Side-chain swaps in a nanobody designed against a DUF2007 domain-containing protein

The starting design was a nanobody of 121 residues, modelled against a largely helical patch of a DUF2007 domain-containing protein from Bacillota. All structures and binding outcomes described here were computed, and none was measured. Residues are numbered sequentially along each chain, not by an antibody scheme.

Target sequence: MRKLQTQDIFNTFRIIKKANLKEEIKPIIKMAGSGELNIEDVGIEGILGVIEIMTESKAEQAIYEVLSGPFEMDPAKIRHMDLIELAANLETLSKENDLKRFFTLLAGLLSKK

Starting nanobody: QVQLQESGGGLVQPGGSLRLSCAASGRIDGFNLASWFRQAPGKEREFVAVAWKSRGRTFYADSVQGRFTVSRDDAKNTVYLQMNSLKPEDTAVYYCAIQNFSTGGGSSRYWGQGTQVTVSS

Predicted starting complex, target first:
């Protein structure tokens, strides 16, 4: 596992666009950037759950592709990861990075035409 | 297995208010998410609001932000949606749901039967 890098912001943006989920995911990303939606309040399962709700479960593959960068593993491995291991890896990612700043920058990209 | 039943729908004038209730046949405190959706005739079902189990956190669709308030009372196994400043565009069948996240693409989501809300001048 590695820390988030500038490329991850742009890769996440491209993956969201390719999946045609921009309008569905943009409000979630905006709230994450403002700190209104965060892991301490709702947990990892809560964040993933709202994404599933908003995208009608269409975001699952995109989530694995986004995580494949910082997790340094194939999306297929992430899809089959033990749920406890997935939650632990996401908590580590959250603790070691400024996720609020990451999502603020991503929200800026998603708001541009 | 949990069954959900919505109530509190009806006909209301623009600017009016309604409070929807969603009664569960079993405990809801084991479910991380409690949510409301709506479906207007000829349209896809759309997200309205969600309440997380912890810390009273909520999230709303942009179209209802500031007008609707979702809450859950886990002790009473009930989910609520307070709808204020109602508009004709809010006319739909409203469904509640409870769920936990699933990484396998399947969802342990249980749906209610729906309650009709009609906002008409």
């Amino acid at each position: 596992m590695r820390k988030l890098q500038t490329q991850d912001i742009f890769n996440t943006f491209r993956i969201i666009k390719k999946a045609n989920l921009k309008e569905e995911i943009k409000p979630i990303i905006k709230m994450a950037g403002s700190g209104e939606l965060n892991i301490e309040d709702v947990g990892i399962e809560g964040i993933l759950g709202v994404i599933e709700i908003m995208t009608e479960s269409k975001a699952e593959q995109a989530i694995y592709e986004v995580l494949s960068g910082p997790f340094e593993m194939d999306p297929a491995k992430i899809r089959h990861m033990d749920l406890i291991e997935l939650a632990a890896n996401l908590e580590t990612l959250s603790k070691e990075n400024d996720l609020k700043r990451f999502f603020t920058l991503l929200a800026g990209l998603l708001s541009k035409k | 297995q949990v069954q959900l039943q919505e109530s509190g729908g009806g006909l209301v004038q623009p600017g009016g208010s309604l409070r929807l209730s969603c009664a569960a046949s079993g405990r809801i405190d084991g479910f991380n998410l409690a949510s409301w959706f709506r479906q207007a005739p000829g349209k896809e079902r759309e997200f309205v609001a969600v309440a997380w189990k912890s810390r009273g956190r909520t999230f709303y669709a942009d179209s209802v932000q500031g007008r609707f308030t979702v809450s859950r009372d886990d002790a009473k196994n009930t989910v609520y949606l307070q709808m204020n400043s109602l508009k004709p565009e809010d006319t739909a069948v409203y469904y509640c749901a409870i769920q936990n996240f699933s990484t396998g693409g399947g969802s342990s989501r249980y749906w209610g039967q729906g309650t009709q809300v009609t906002v008409s001048s």

The binder's Leu33, Phe37, Phe47 and Gln99 gathered around target Ile53. CDR2 reached across the target's Glu36 to Val42 stretch, where binder Arg55 formed a salt bridge with Asp41, while CDR3 lay against target Glu45, Leu48 and Gly49. Each round was made from, and compared with, the best design so far, called the reference.

Round 1 swapped tryptophan 52 to phenylalanine, arginine 57 to tyrosine, threonine 103 to serine and glycine 104 to leucine. Trp52 had contacted target Leu37, Val42, Gly46 and Val50, and Arg57 target Glu36, Asp41 and Val42; the other two had only grazed the target. Predicted binding was far stronger than for the starting design, and this variant became the reference. Phe52 kept most of the tryptophan's packing. Tyr57 packed on target Leu37 and Val42 and hydrogen-bonded to Asp41 and the Asn38 backbone. Ser103 hydrogen-bonded to target Glu52, and Leu104 reached target Ile63 and Tyr64. No single swap could be credited from this round.

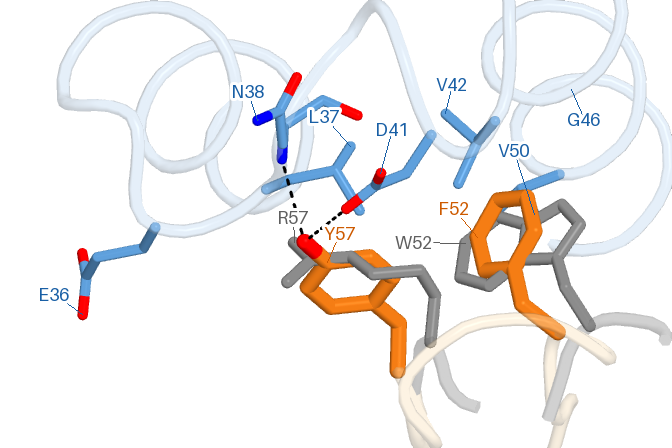
Tryptophan 52 to phenylalanine and arginine 57 to tyrosine near target Leu37, Asp41 and Val42, with old side chains gray, new ones orange and target residues blue. In every panel, a dashed line is a polar contact in that particular model; the text counts only contacts that most of the models share.

Round 2 changed tyrosine 57 to valine, replacing the ring that lay on target Leu37 and Val42. There was reason to expect much weaker binding. No reliable pose emerged, perhaps because valine is short and has no polar group to offer target Asn38 or Asp41.

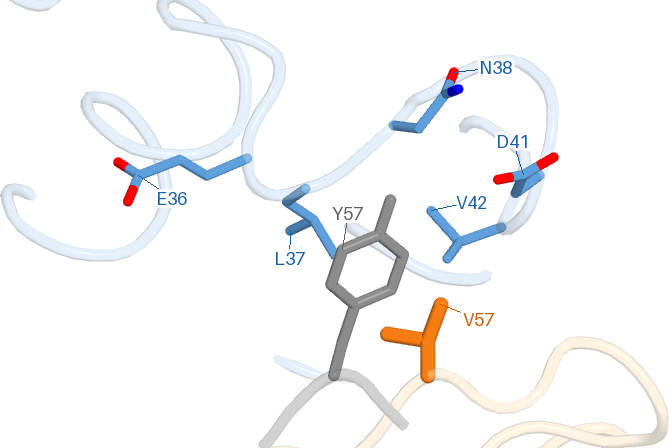
Tyrosine 57 to valine, with target Leu37, Asn38, Asp41 and Val42.

Round 3 took tyrosine 57 to alanine, leaving a methyl group in place of the same packing and hydrogen bonds. With alanine in place, the binder was predicted to fall far short of the reference. It could not be placed with confidence, which suggested that the tyrosine supported the interface and did not merely crowd it.

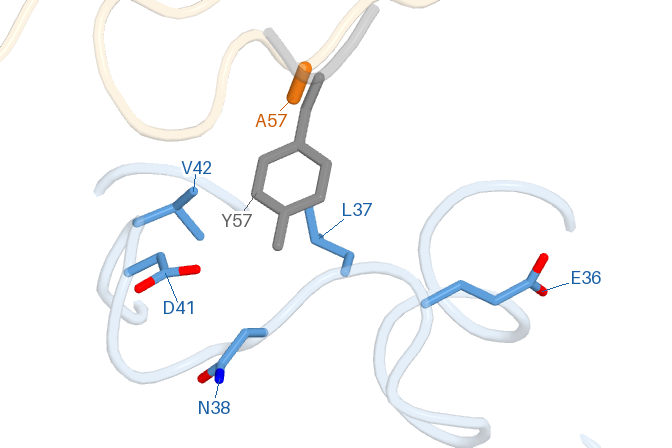
Tyrosine 57 to alanine, laid onto the earlier design's pose beside target Leu37, Asn38 and Val42.

Round 4 swapped tyrosine 57 to lysine, putting a positive charge where the tyrosine had bonded to target Asp41. The mutant was expected to bind much less avidly than the reference. Its pose was also uncertain. A flexible, charged chain was apparently no substitute for a rigid ring, even near an acidic residue.

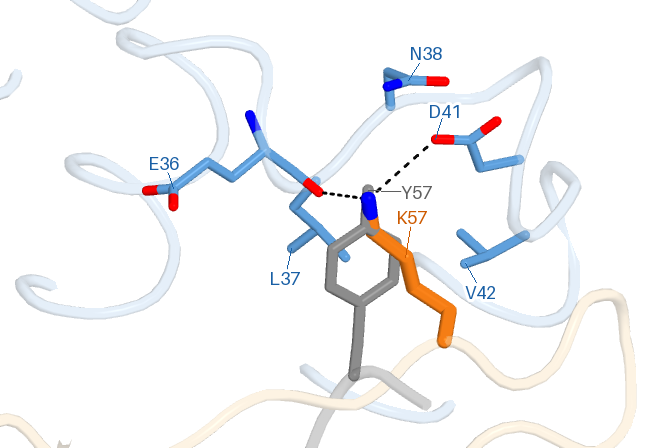
Tyrosine 57 to lysine, with target Glu36, Leu37 and Asp41.

Round 5 changed tyrosine 57 to phenylalanine, removing only the hydroxyl from the residue that bonded to target Asn38 and Asp41. Modelled binding strength was far lower than for the reference. Phe57 packed on target Glu36 and Leu37 but lost Val42 and the hydrogen bonds. The hydroxyl therefore seemed important, possibly because it held the ring in position.

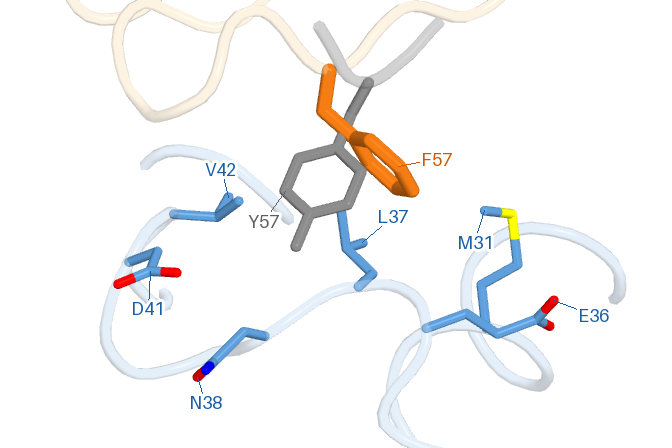
Tyrosine 57 to phenylalanine, with target Glu36, Leu37, Asn38 and Asp41.

Round 6 swapped phenylalanine 101 to asparagine in CDR3, where the ring rested on target Glu45 and Gly46. The prediction was for much stronger binding, and the variant became the reference. Asn101 still packed on Glu45. Further along the loop, Ser102 now met target Leu48, the Ser103 backbone bonded to target Glu52, and Leu104 reached target Glu60. A smaller polar residue probably suited the acidic neighbour and let the loop settle closer.

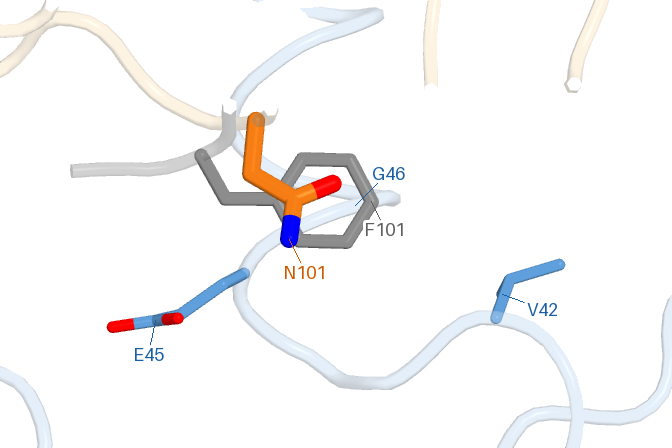
Phenylalanine 101 to asparagine, with target Val42, Glu45 and Gly46.

Round 7 changed tyrosine 57 to serine. In this reference the tyrosine packed on target Leu37 and Val42 and bonded to the Asn38 backbone. With serine there, the binder was computed to underperform the reference by a wide margin. No dependable pose was found. A hydroxyl alone seemed insufficient without the ring to supply reach and packing.

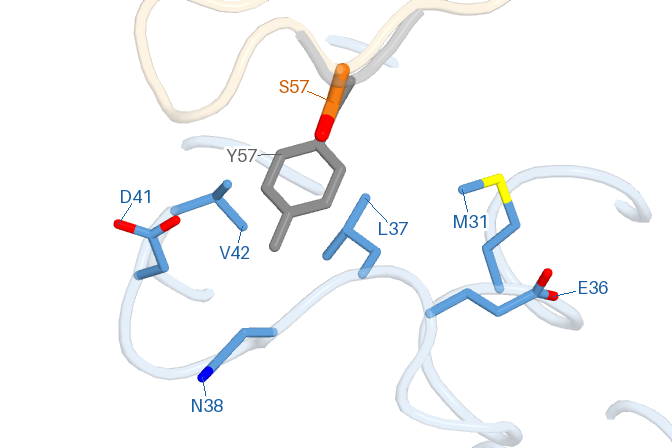
Tyrosine 57 to serine, laid onto the earlier design's pose beside target Leu37, Asn38 and Val42.

Round 8 swapped serine 102 to leucine at a position touching target Leu48. This mutant was predicted to bind more avidly than the reference, and replaced it. Leu102 packed on target Leu48, Gly49 and Glu52, plausibly covering the flat helix surface that a glycine leaves exposed. Binder Asn32 and Asn101 gained hydrogen bonds to the backbones of target Val42 and Gly46 respectively, although Leu104 let go of target Ile63.

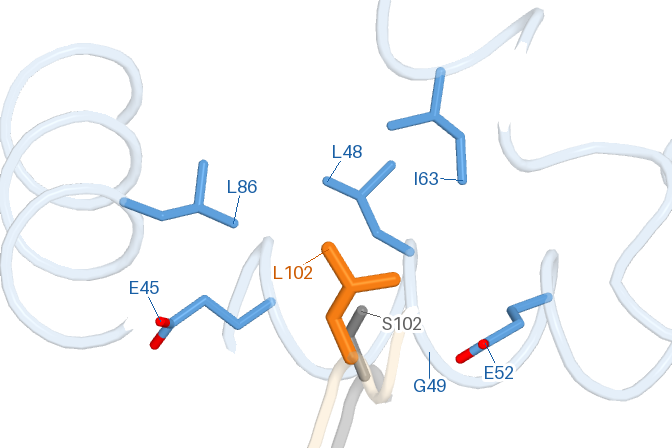
Serine 102 to leucine, with target Leu48, Gly49 and Glu52.

Round 9 combined phenylalanine 52 to tyrosine, phenylalanine 59 to tryptophan, glutamine 99 to phenylalanine and leucine 102 to asparagine. The two phenylalanines had covered a hydrophobic surface including target Ile28 and Val50, while Gln99 touched target Ile53 and Leu102 target Leu48. Computed binding was far weaker than for the reference. The complex had no trustworthy pose. Added bulk or polarity at packed positions may have been responsible, but the swaps could not be separated.

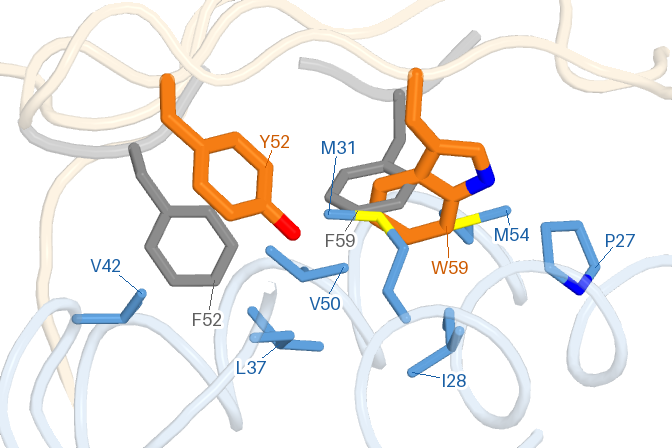
Phenylalanine 59 to tryptophan and phenylalanine 52 to tyrosine, with target Ile28, Met31, Val42 and Val50.

Round 10 returned tyrosine 57 to arginine, the starting residue, at its site against target Leu37, Asn38 and Val42. Binding was expected to be much weaker. Arg57 packed only on Leu37, and the backbone bonds from binder Ser103 and Leu104 to target Glu52 disappeared. This suggested that the tyrosine had contributed to the gain in round 1.

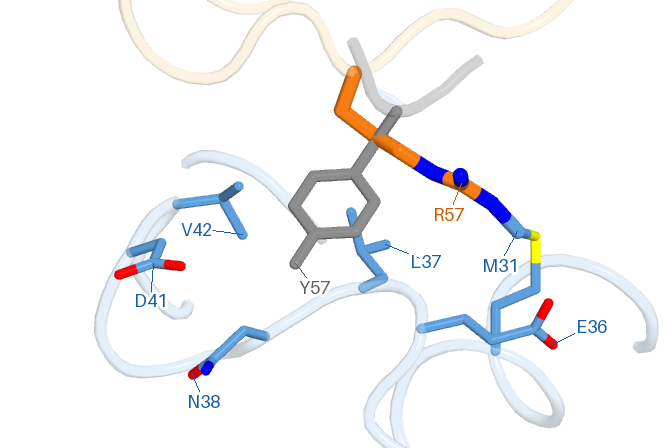
Tyrosine 57 to arginine, with target Leu37, Asn38, Asp41 and Val42.

Round 11 changed arginine 109 to lysine, at a CDR3 position that only brushed target Glu52 and Ile53. With lysine in place, the binder roughly matched the reference in the prediction, and the swap was not kept. Lys109 was equally peripheral. Backbone bonds from binder Leu104 and Gly105 were lost without evident cost.

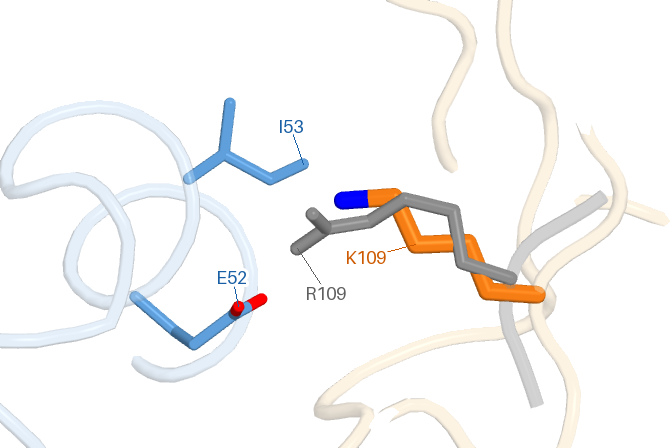
Arginine 109 to lysine, with target Glu52 and Ile53.

Round 12 took arginine 109 to asparagine, removing the charge from that light contact with target Glu52 and Ile53. The mutant was expected to bind far less avidly than the reference. Asn109 also barely reached the target, so its own contacts did not explain the result. Elsewhere, binder Ser35 and Phe47 left target Ile53, and binder Arg45 gained a salt bridge with target Glu56. Since lysine was tolerated, a long, positive side chain near this acidic surface may have mattered.

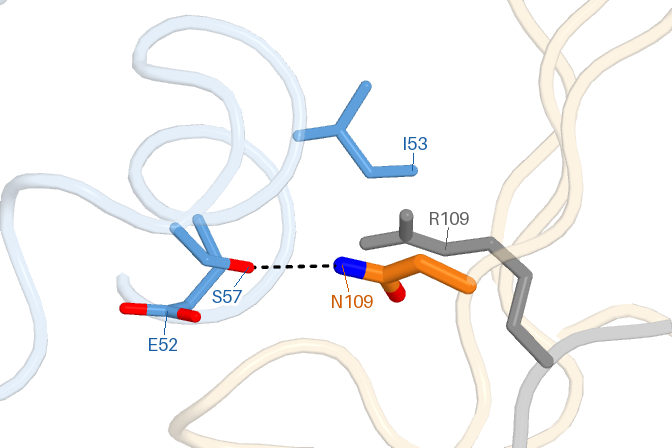
Arginine 109 to asparagine, with target Glu52, Ile53 and Ser57.

Round 13 combined phenylalanine 52 to threonine, serine 54 to threonine, tyrosine 57 to arginine and glycine 106 to lysine. Both rings had packed on target Leu37 and Val42, Ser54 had grazed target Asp41, and the Gly106 backbone had bonded to target Glu52. Predicted binding strength lay far below that of the reference. No convincing pose remained. Arg57 had been costly on its own, so the effect of the other swaps was unknown.

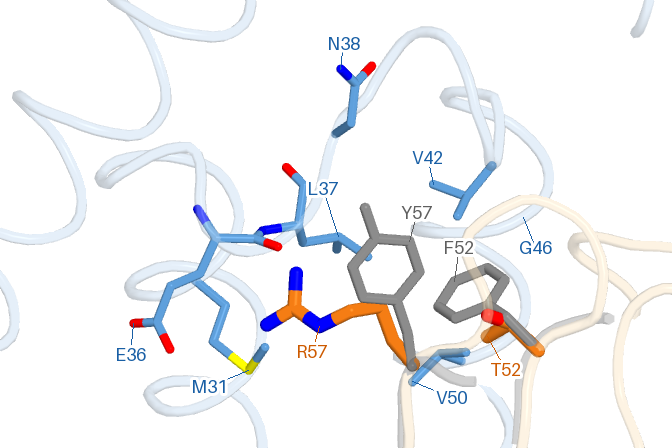
Phenylalanine 52 to threonine and tyrosine 57 to arginine, laid onto the earlier design's pose near target Leu37, Val42 and Val50.

Round 14 swapped asparagine 32 to tyrosine in CDR1, where the asparagine hydrogen-bonded to the backbone of target Val42. There was reason to expect weaker binding. Tyr32 found no stable contact, and binder Asn101 lost its bond to target Gly46. The site probably favored a compact polar side chain over a ring.

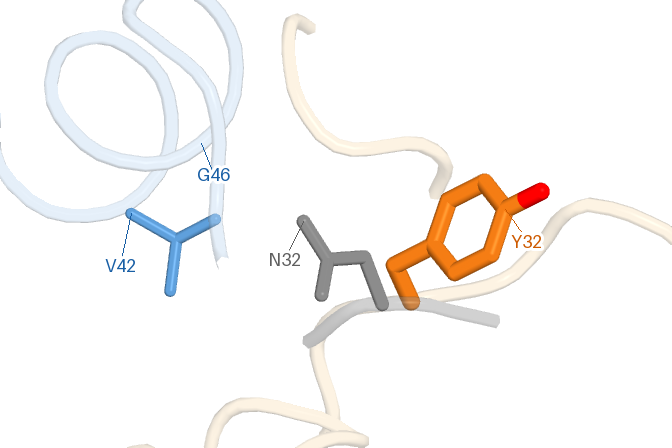
Asparagine 32 to tyrosine, with target Val42 and Gly46.

Round 15 changed phenylalanine 59 to isoleucine. The ring had spanned target Pro27, Ile28, Met31, Val50 and Met54. With isoleucine in place, the binder was modelled as underperforming the reference. Ile59 no longer reached Pro27 or Val50 on the target, implying that this broad patch called for size as well as hydrophobicity.

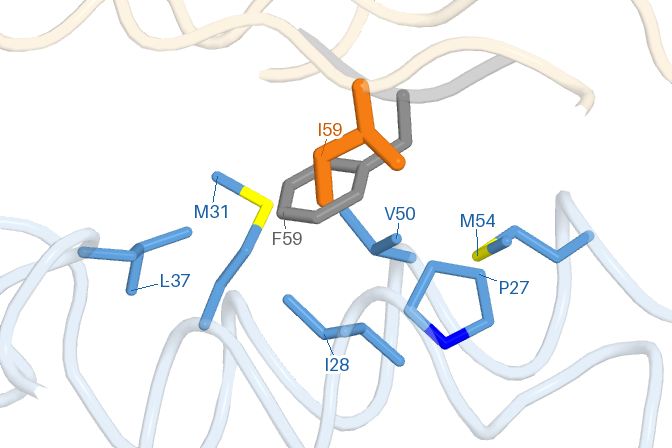
Phenylalanine 59 to isoleucine, with target Pro27, Ile28, Met31, Val50 and Met54.

Round 16 combined leucine 33 to isoleucine, valine 50 to leucine, arginine 55 to leucine and leucine 104 to phenylalanine. The first two had packed on target Val50 and Ile53, Arg55 had paired with target Asp41, and Leu104 had lain on target Glu60 and Tyr64. The mutant was predicted to bind much less avidly. Binder Leu50 kept its contacts and Phe104 packed more widely, but Ile33 lost target Val50 and Leu55 had no steady partner. The missing salt bridge was one possible cause.

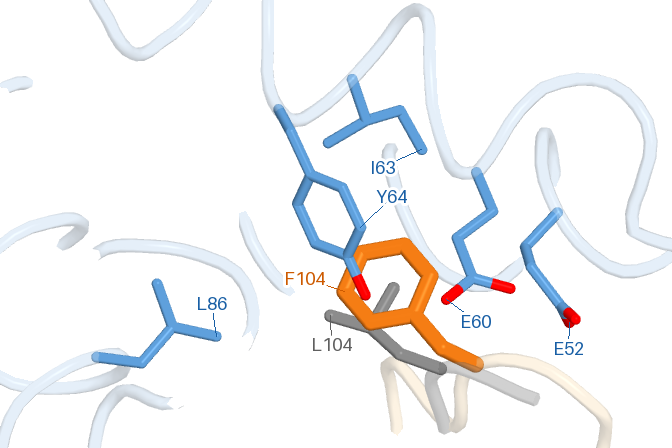
Leucine 104 to phenylalanine, with target Glu52, Glu60, Ile63 and Tyr64.

Round 17 swapped leucine 33 to phenylalanine, serine 54 to alanine, arginine 55 to tyrosine and leucine 102 to alanine. The leucines had both packed around target Gly49, and the other two had faced target Asp41. Computed binding strength was far lower than for the reference. Phe33 retained the leucine's partners, but Ala54 lost touch, Tyr55 met Asp41 without a salt bridge, and Ala102 hardly reached the helix. Lost charge pairing and lost packing may both have contributed.

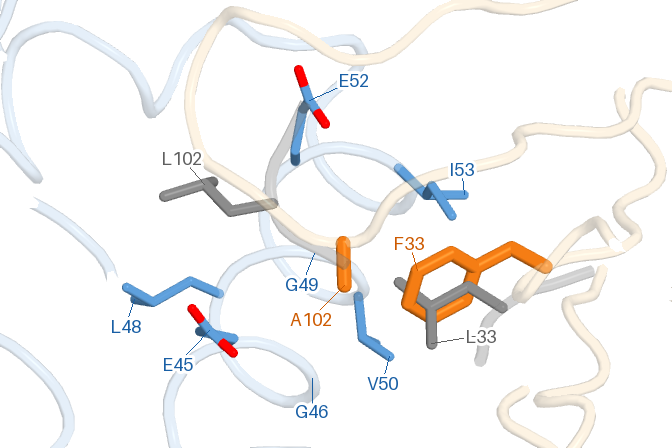
Leucine 33 to phenylalanine and leucine 102 to alanine, with target Leu48, Gly49, Val50 and Ile53.

Round 18 combined leucine 102 to proline, serine 103 to asparagine, leucine 104 to tyrosine and glycine 106 to glutamine. All four had contacted target Glu52, the last three through their backbones. The expectation was for weaker binding. Asn103 kept its backbone bond and Pro102 still packed on target Leu48 and Gly49, but Tyr104 made only glancing contact and Gln106 moved to target Leu83. The loop seemed to have loosened around Glu52, though no swap could be singled out.

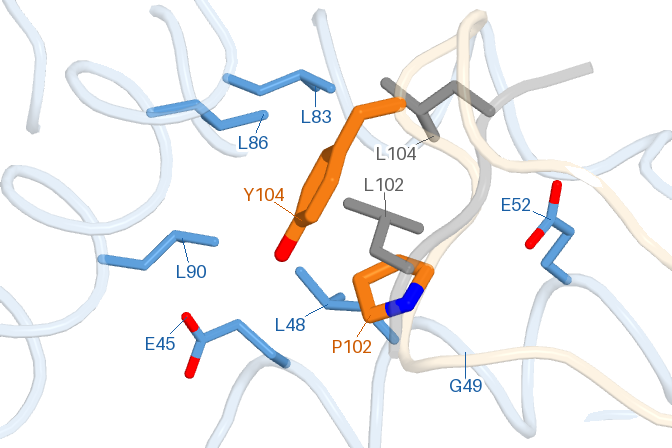
Leucine 104 to tyrosine and leucine 102 to proline, with target Leu48, Gly49, Glu52 and Leu86.

Round 19 changed leucine 104 to serine, replacing the side chain that packed on target Glu60 and Tyr64. With serine in place, the binder was predicted to be about level with the reference, which was retained. Ser104 kept the backbone bond to target Glu52 and added a side-chain bond. Binder Gln99 and Arg109 also engaged Glu52, while Gly105 and Gly106 released it. The new polar contacts apparently offset what was lost.

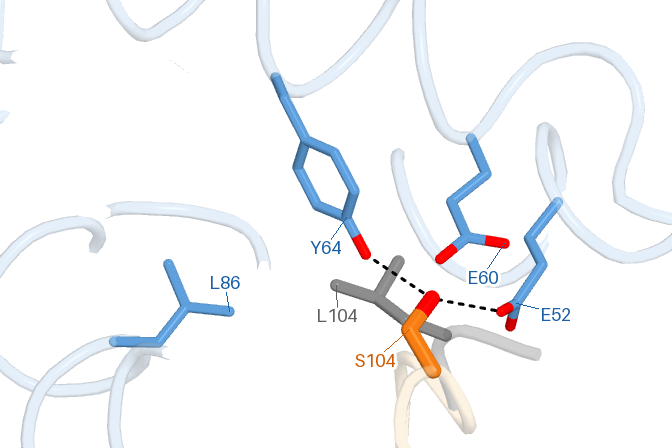
Leucine 104 to serine, with target Glu52, Glu60 and Tyr64.

The best design overall was that of round 8, carrying the new residues Phe52, Tyr57, Asn101, Leu102, Ser103 and Leu104. Its interface was modelled with confidence, and its predicted binding was far stronger than at the start.

Final nanobody: QVQLQESGGGLVQPGGSLRLSCAASGRIDGFNLASWFRQAPGKEREFVAVAFKSRGYTFYADSVQGRFTVSRDDAKNTVYLQMNSLKPEDTAVYYCAIQNNLSLGGSSRYWGQGTQVTVSS

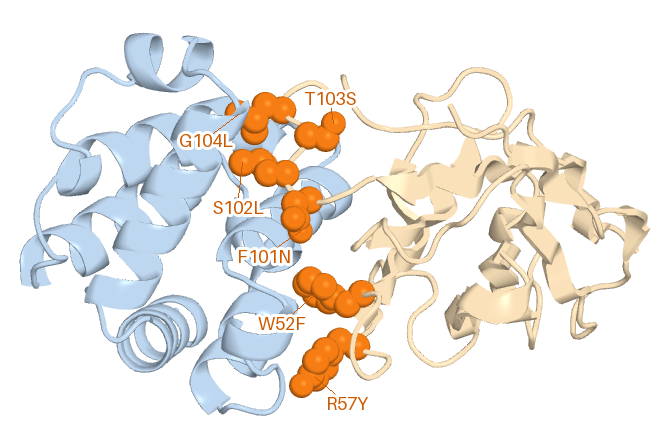
The final complex, with the target pale blue, the binder pale orange and side chains that differ from the start as orange spheres.

Taken together, the predictions favored an aromatic CDR2 on the target's hydrophobic surface. Binder position 57 was best served by tyrosine, with both ring and hydroxyl, against target Leu37, Asn38 and Val42; every replacement tried was far worse. Phenylalanine was preferred to isoleucine at 59. Phe52 beside it, Leu33 near target Ile53 and Arg55 opposite target Asp41 also carried the modelled interface, although they were only changed in combinations.

Elsewhere on the binder, the predictions favored asparagine over an aromatic ring at 32 and 101, leucine at 102 against target Leu48 and Gly49, and arginine or lysine at 109. Position 104 accepted leucine or serine, in a loop whose backbone bonded to target Glu52. They argued against giving up Tyr57, shrinking Phe59, placing rings at those asparagine sites or putting a short, neutral residue at 109.